# Reading the interface of a minibinder for a bacterial VOC family protein

The starting design is a 73-residue helical minibinder that lays its first two helices across the strands and loops of its target, a bacterial VOC family protein.

Target sequence: MIDHVGLDVRDYQKSLAFYRKALAPLDYELIVEIQGWAGFGRGGVPTFWIRGGRQTSQAVHIALRAKSREQVGAFHAAALAAGGRDNGEPGPRPHEHDYGAFVEDPDGHNIEAVCGEPA

Starting binder: SMSQAERRRAFALFFAILGDFFKQAEEKGVPDEDIHEFLARLSRLLARVLDEGESPQARAAELRALAREILSR

Predicted starting complex, target first:
């Protein structure tokens, strides 16, 4: 299990707005903004952090567990509407036996929502 | 389970410590690995308060002690 993650983003307000919308279908909420950091999480505990004002030299891939295919689709739609770039439409990933969708964030980080098994 | 007022007090306590830590960490040039150590501890201590009903004051004191240790490295 990943305990927490921290992402450097160039434009804090742009990325804050993106993640606030993109992560909502996965039951993440904005917990805290403080000193140029924003912490998102479930149940009041921040575990997904962004820090603004940083130049990123290499994009990362992060996969977040979704509870259902519906959440995967809702993540993809919300992330695109928030200005993300499509990087893989919701669909089965037969090699991995999952269902997933991918959107690039404003800095090119590849964000995936994935759930176990096809319905 | 915690009341809404108790949760609000716990958040205020923990996030005040976090804000002070971030400010000092920026001033002192604390390495990212030490910042992430602090964030990991904050998450675990806060979860123990919210999910297991442990004392917010006692867990906040642990977090303050870690902050002081990191800032003195």

On helix 1, Phe15, Leu18 and Phe22 cover a largely hydrophobic patch that includes target Ile31, Val32, Ile34, Trp37 and Trp49. Helix 2 adds Ile35 and Leu39 to this patch, while its Asp32 and Arg44 form salt bridges with target Arg51 and Asp3. All structures here are computed, so every effect on binding is a prediction rather than a measurement.

## Trial 1

What happens when F15V and F22L shrink two aromatic residues on helix 1?

Result: Predicted affinity increases, and this variant becomes the current lead. Val15 keeps target Val32 but loses Ile31, which binder Phe11 picks up. Leu22 keeps target Gln35 and Trp37 but loses Ile34, and binder Ala40 now meets target His4. The helices may settle better, though neither replacement can be credited alone.

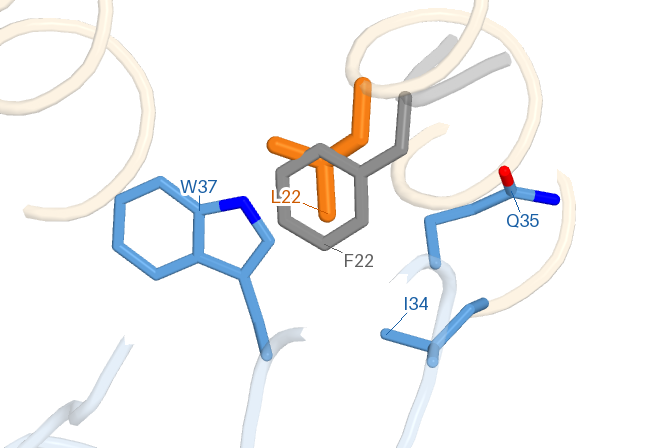
F22L beside target Ile34, Gln35 and Trp37, with the old side chain gray, the new one orange and target residues blue. In every panel, a dashed line is a polar contact in that particular model; a bond that most other predictions lack is treated as absent in the text.

## Trial 2

How does G19W, adding a bulky ring to helix 1, fare?

Result: A large predicted loss. Trp19 packs against target Ile34 and Gln35, which glycine only grazed, but binder Leu22 loses Gln35 and binder Arg44 loses its salt bridge. The bulk probably disturbs the surrounding fit.

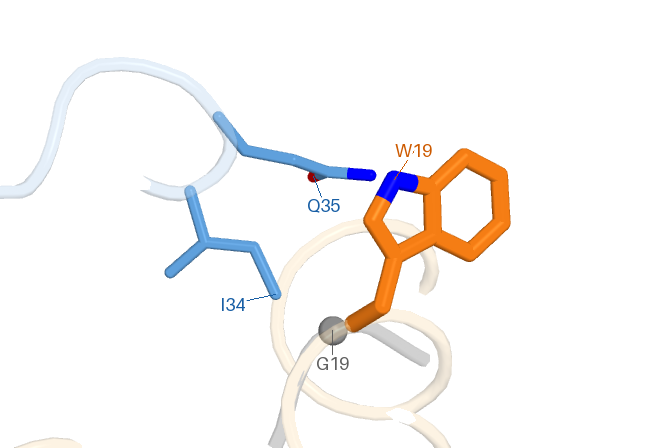
G19W beside target Ile34 and Gln35.

## Trial 3

What follows from L18I on helix 1 with H36D on helix 2?

Result: Predicted affinity decreases sharply, and the binder cannot be placed reliably. In the current lead, Leu18 rests on target Ile34 and Trp49, while His36 brushes target His4, Gly6 and Trp37. Altered branching or the new negative charge could be responsible.

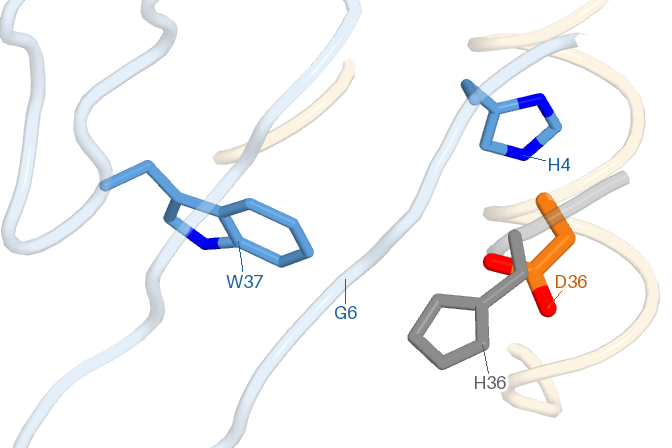
H36D beside target His4, Gly6 and Trp37.

## Trial 4

What if A40L and S43N enlarge two neighbors on helix 2?

Result: The pair is predicted to be very harmful. Asn43 keeps serine's hydrogen bond to the backbone of target Pro46, adds one to Asp3 and touches Val45. Binder Leu40, however, loosens the packing that alanine had on target His4. Extra hydrogen bonds do not guarantee a better design.

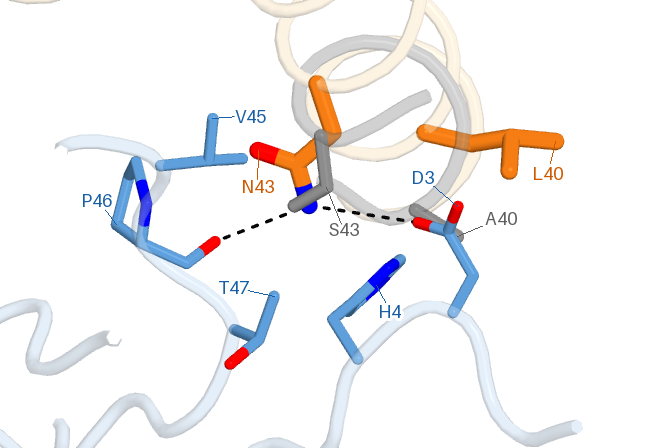
S43N and A40L beside target Asp3, His4, Val45, Pro46 and Thr47.

## Trial 5

How do L22W on helix 1 and A47M on helix 2 affect the design?

Result: A large predicted loss, with no dependable binding arrangement. Leu22 sat against target Gln35 and Trp37, and Ala47 just reached target Val45. Crowding at either position is plausible but unproven.

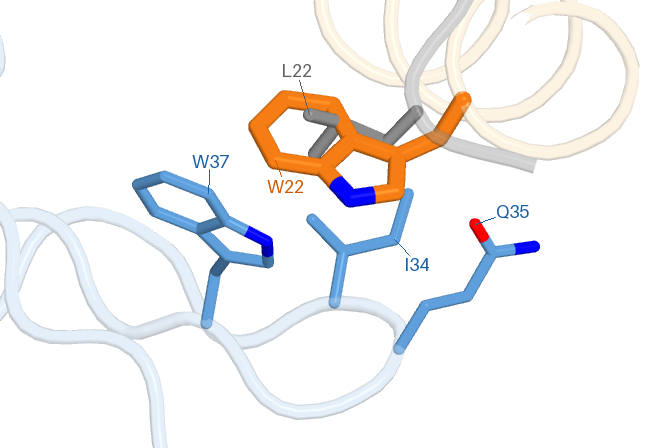
L22W beside target Ile34, Gln35 and Trp37.

## Trial 6

Does L50T, late in helix 2, make a difference?

Result: Predicted affinity decreases. Leu50 skims the target loop at Gly43, Gly44 and Val45, whereas the shorter, more polar threonine skims only Val45. Such light contacts offer only a partial explanation.

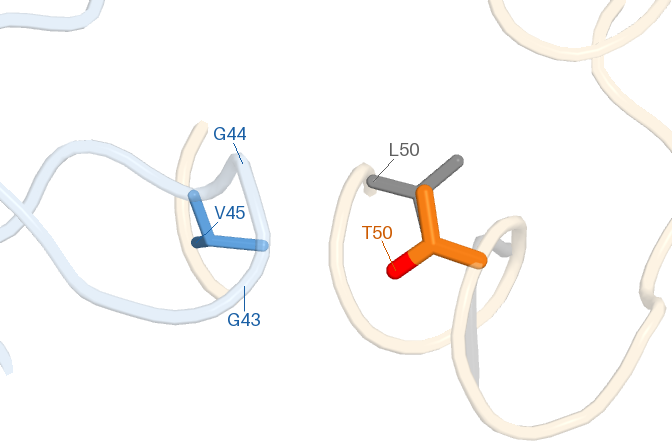
L50T beside target Gly43, Gly44 and Val45.

## Trial 7

What comes of pairing L39A on helix 2 with Q57E on helix 3?

Result: Predicted affinity decreases steeply, and the binder's placement becomes uncertain. Leu39 nestled against target His4, Trp37 and Trp49, while Gln57 had no lasting target contact. Removing the leucine's packing is the likelier cause, although it is not tested separately.

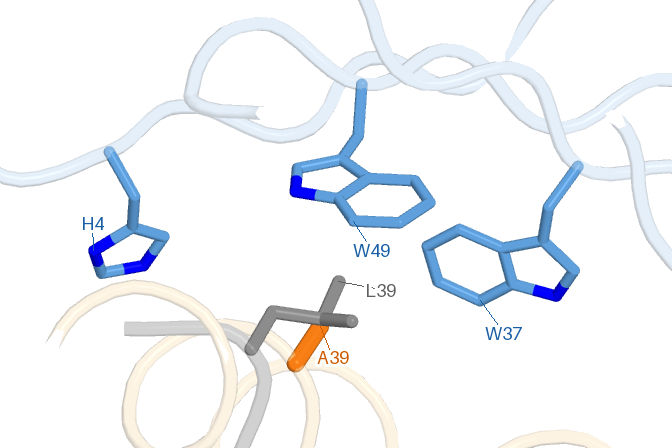
L39A beside target His4, Trp37 and Trp49.

## Trial 8

What does F11Q, trading a ring for an amide on helix 1, do?

Result: It is predicted to be harmless but brings no clear gain, so the current lead stays. Packing on target Ile31 gives way to a hydrogen bond with the backbone of target Gly44, apparently an even trade.

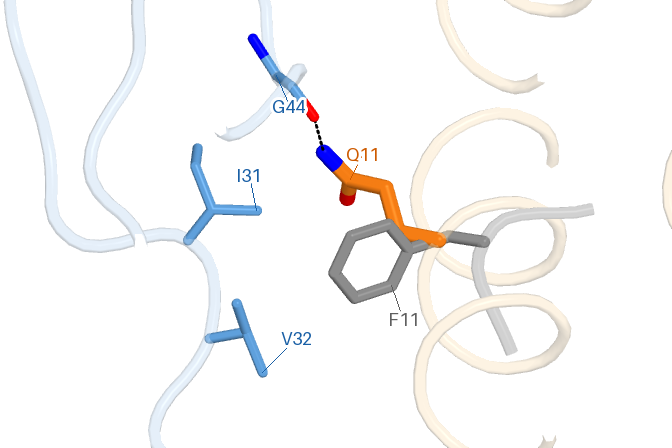
F11Q beside target Ile31, Val32 and Gly44.

## Trial 9

How does the interface respond to I35K on helix 2?

Result: A predicted loss. Ile35 lay against target Trp37, whereas lysine gives up that contact and brings a positive charge near target Arg51. Lost packing and repulsion probably outweigh new hydrogen bonds from the binder's backbone to target Gln35.

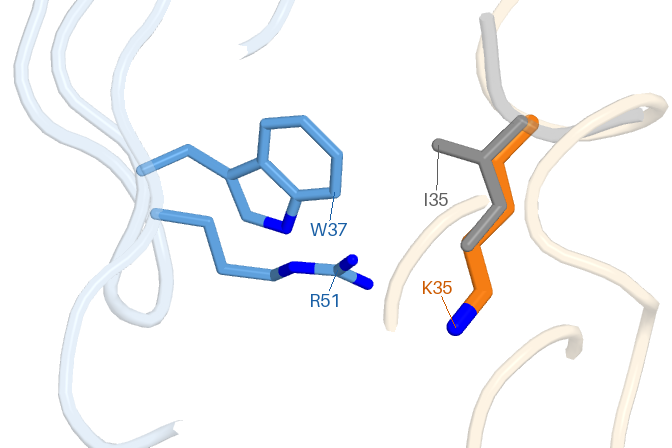
I35K beside target Trp37 and Arg51.

## Trial 10

What about Q4P on helix 1 together with S43M on helix 2?

Result: The combination is predicted to be very harmful, and no trustworthy complex emerges. Binder Gln4 had no consistent target contact, but proline can disturb a helix. Methionine lacks the hydroxyl that Ser43 offers the backbone of target Pro46. Either could matter.

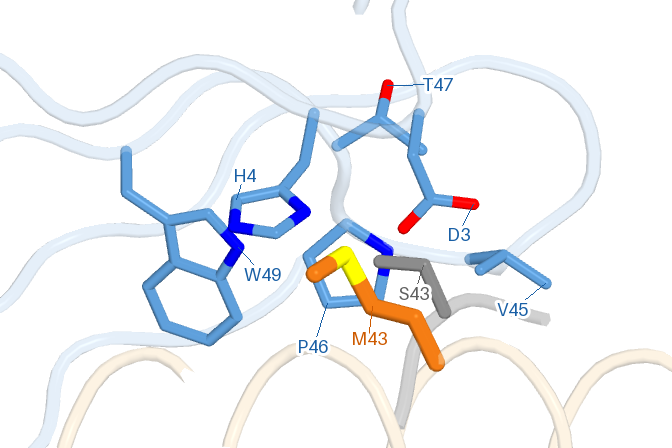
S43M beside target Asp3, His4, Val45, Pro46, Thr47 and Trp49.

## Trial 11

What is the effect of H36L, a nonpolar replacement on helix 2?

Result: A predicted gain, making this the current lead. Both side chains only brush target His4, Gly6 and Trp37, so the contacts do not explain the difference.

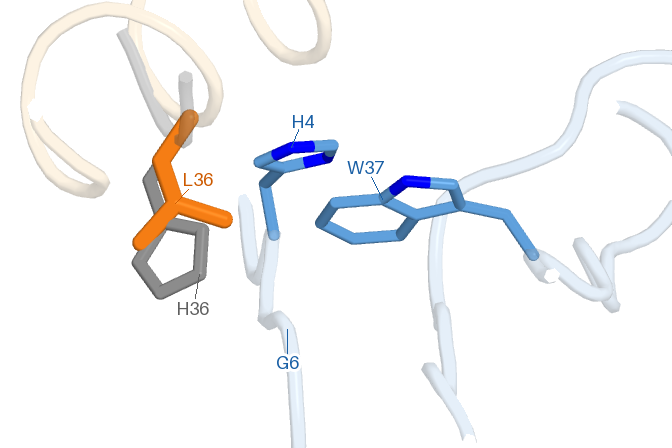
H36L beside target His4, Gly6 and Trp37.

## Trial 12

What happens when F11Q is combined with V15W on helix 1?

Result: Predicted affinity increases, and both replacements carry forward. Gln11 again trades target Ile31 for a hydrogen bond to the Gly44 backbone. Where valine reached only target Val32, Trp15 spans Ile31, Val32 and Pro46. Since F11Q alone was neutral earlier, this broader hydrophobic cover probably supplies the gain.

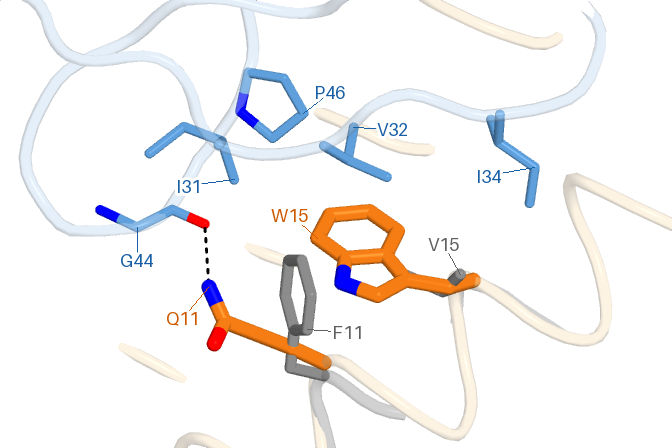
V15W and F11Q beside target Ile31, Val32, Ile34, Gly44 and Pro46.

## Trial 13

How do L36H and S43E fare together on helix 2?

Result: They are predicted to be helpful, and both enter the current lead. Unlike the lightly touching leucine, His36 hydrogen-bonds to target His4 and packs against His4, Gly6 and Trp37. Glu43 exchanges serine's backbone bond for hydrogen bonds to target His4 and Trp49, and lies against His4, Pro46 and Thr47. Its carboxylate suits the ring NH groups of histidine and tryptophan, though the gain belongs to the pair.

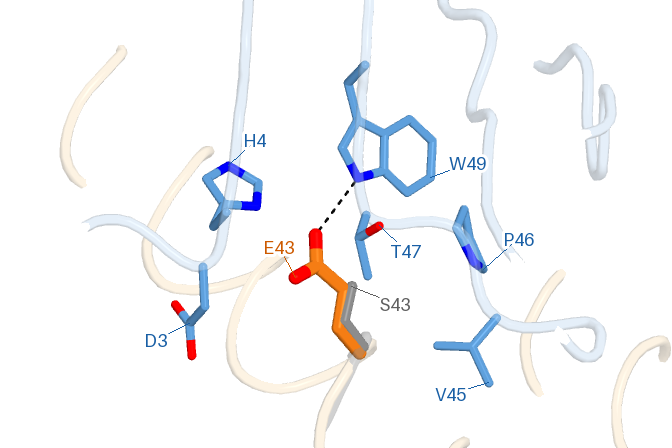
S43E beside target Asp3, His4, Val45, Pro46, Thr47 and Trp49.

## Trial 14

What if A40V and E43F make helix 2 more hydrophobic?

Result: A large predicted loss, and the binder shifts. Val40 keeps target His4 and adds Trp49, but Phe43 abandons glutamate's hydrogen bonds to lie on target Ile31, Val32 and Pro46. Binder Trp15 loses Ile31, suggesting competition for that patch, and binder Arg7 and Gln11 lose their bonds to the target backbone.

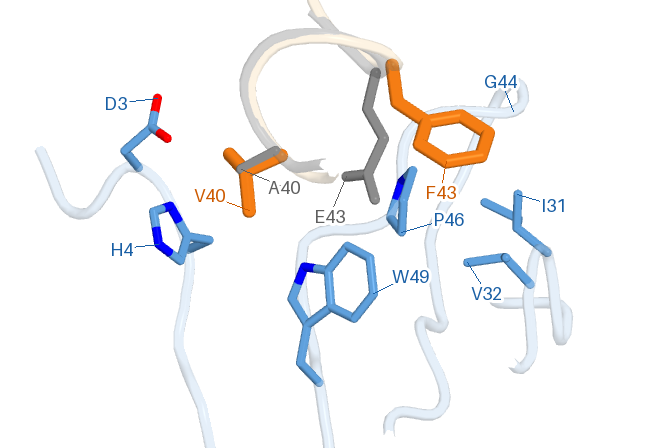
E43F and A40V near target His4, Ile31, Val32, Pro46 and Trp49, with the old binder laid onto the new pose.

## Trial 15

Where do K23D on helix 1 and E43L on helix 2 leave the design?

Result: Predicted affinity decreases greatly. Asp23 hydrogen-bonds to target Gln35, which lysine only grazed. Leu43 packs against target His4, Pro46 and Trp49 without glutamate's hydrogen bonds, and binder His36 loses its bond to His4. The missing polar network is a plausible cause, but K23D may contribute.

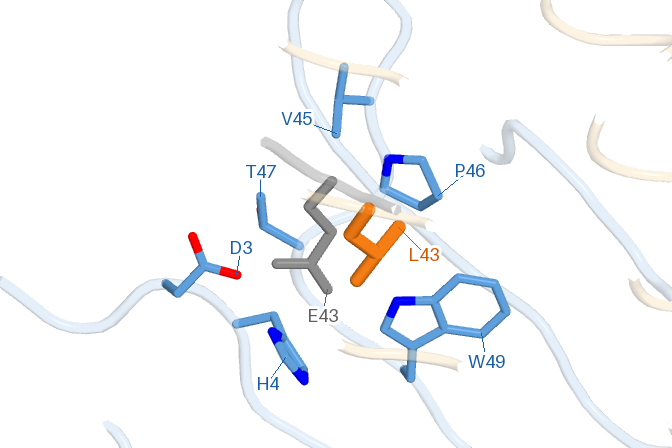
E43L beside target Asp3, His4, Val45, Pro46, Thr47 and Trp49.

## Trial 16

What does K23Y on helix 1 do by itself?

Result: It is predicted to be very harmful. Lys23 lightly touched target Gln35, while tyrosine finds no stable partner. The binder shifts, and its His36 and Leu39 lose target His4. The local contacts do not reveal why it moves.

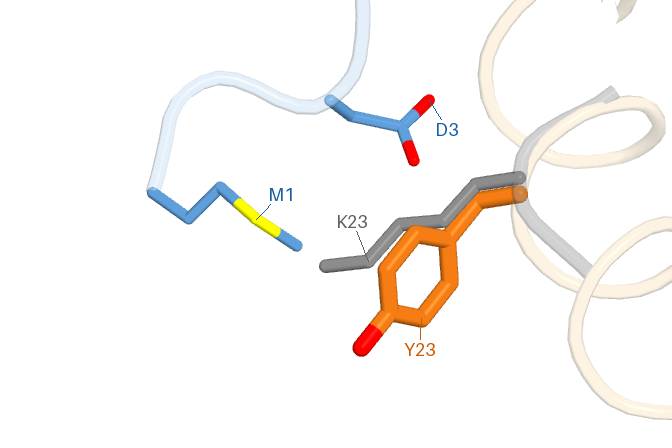
K23Y with target Met1 and Asp3, the old binder laid onto the new pose.

## What this target wants

The best design comes from trial 13 and carries F11Q, F15W, F22L and S43E, a large predicted gain over the start with a confidently modeled interface.

Final binder: SMSQAERRRAQALFWAILGDFLKQAEEKGVPDEDIHEFLARLERLLARVLDEGESPQARAAELRALAREILSR

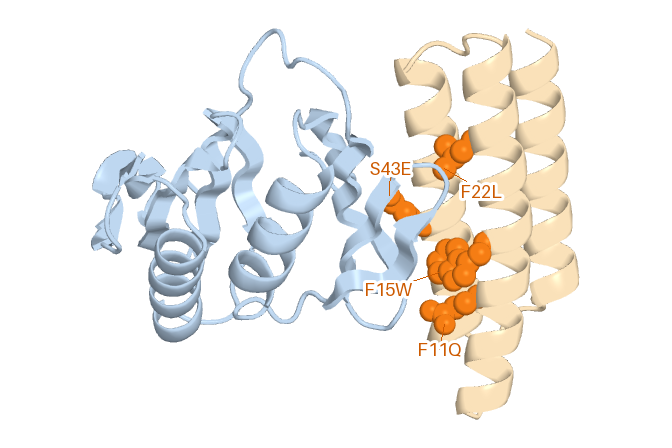
The final complex, with the target pale blue, the binder pale orange and side chains that differ from the start as orange spheres.

The predictions favor a hydrophobic center: a broad ring at binder position 15 over target Ile31, Val32 and Pro46, and aliphatic side chains at binder positions 18, 22, 35 and 39 around target Trp37 and Trp49. Leucine is also preferred to threonine at position 50.

Around that center, they favor well-placed polar groups. Binder His36 and Glu43 hydrogen-bond to target His4, with Glu43 also reaching Trp49. Binder Arg7 and Gln11 bond to the backbone of target Gly43 and Gly44, while binder Asp32 and Arg44 pair with target Arg51 and Asp3.

They disfavor tryptophan at binder position 19, tyrosine at 23 and lysine at 35. Less certainly, because these replacements came in pairs, they also argue against shrinking Leu39, enlarging Ala40 or putting a hydrophobic side chain at 43.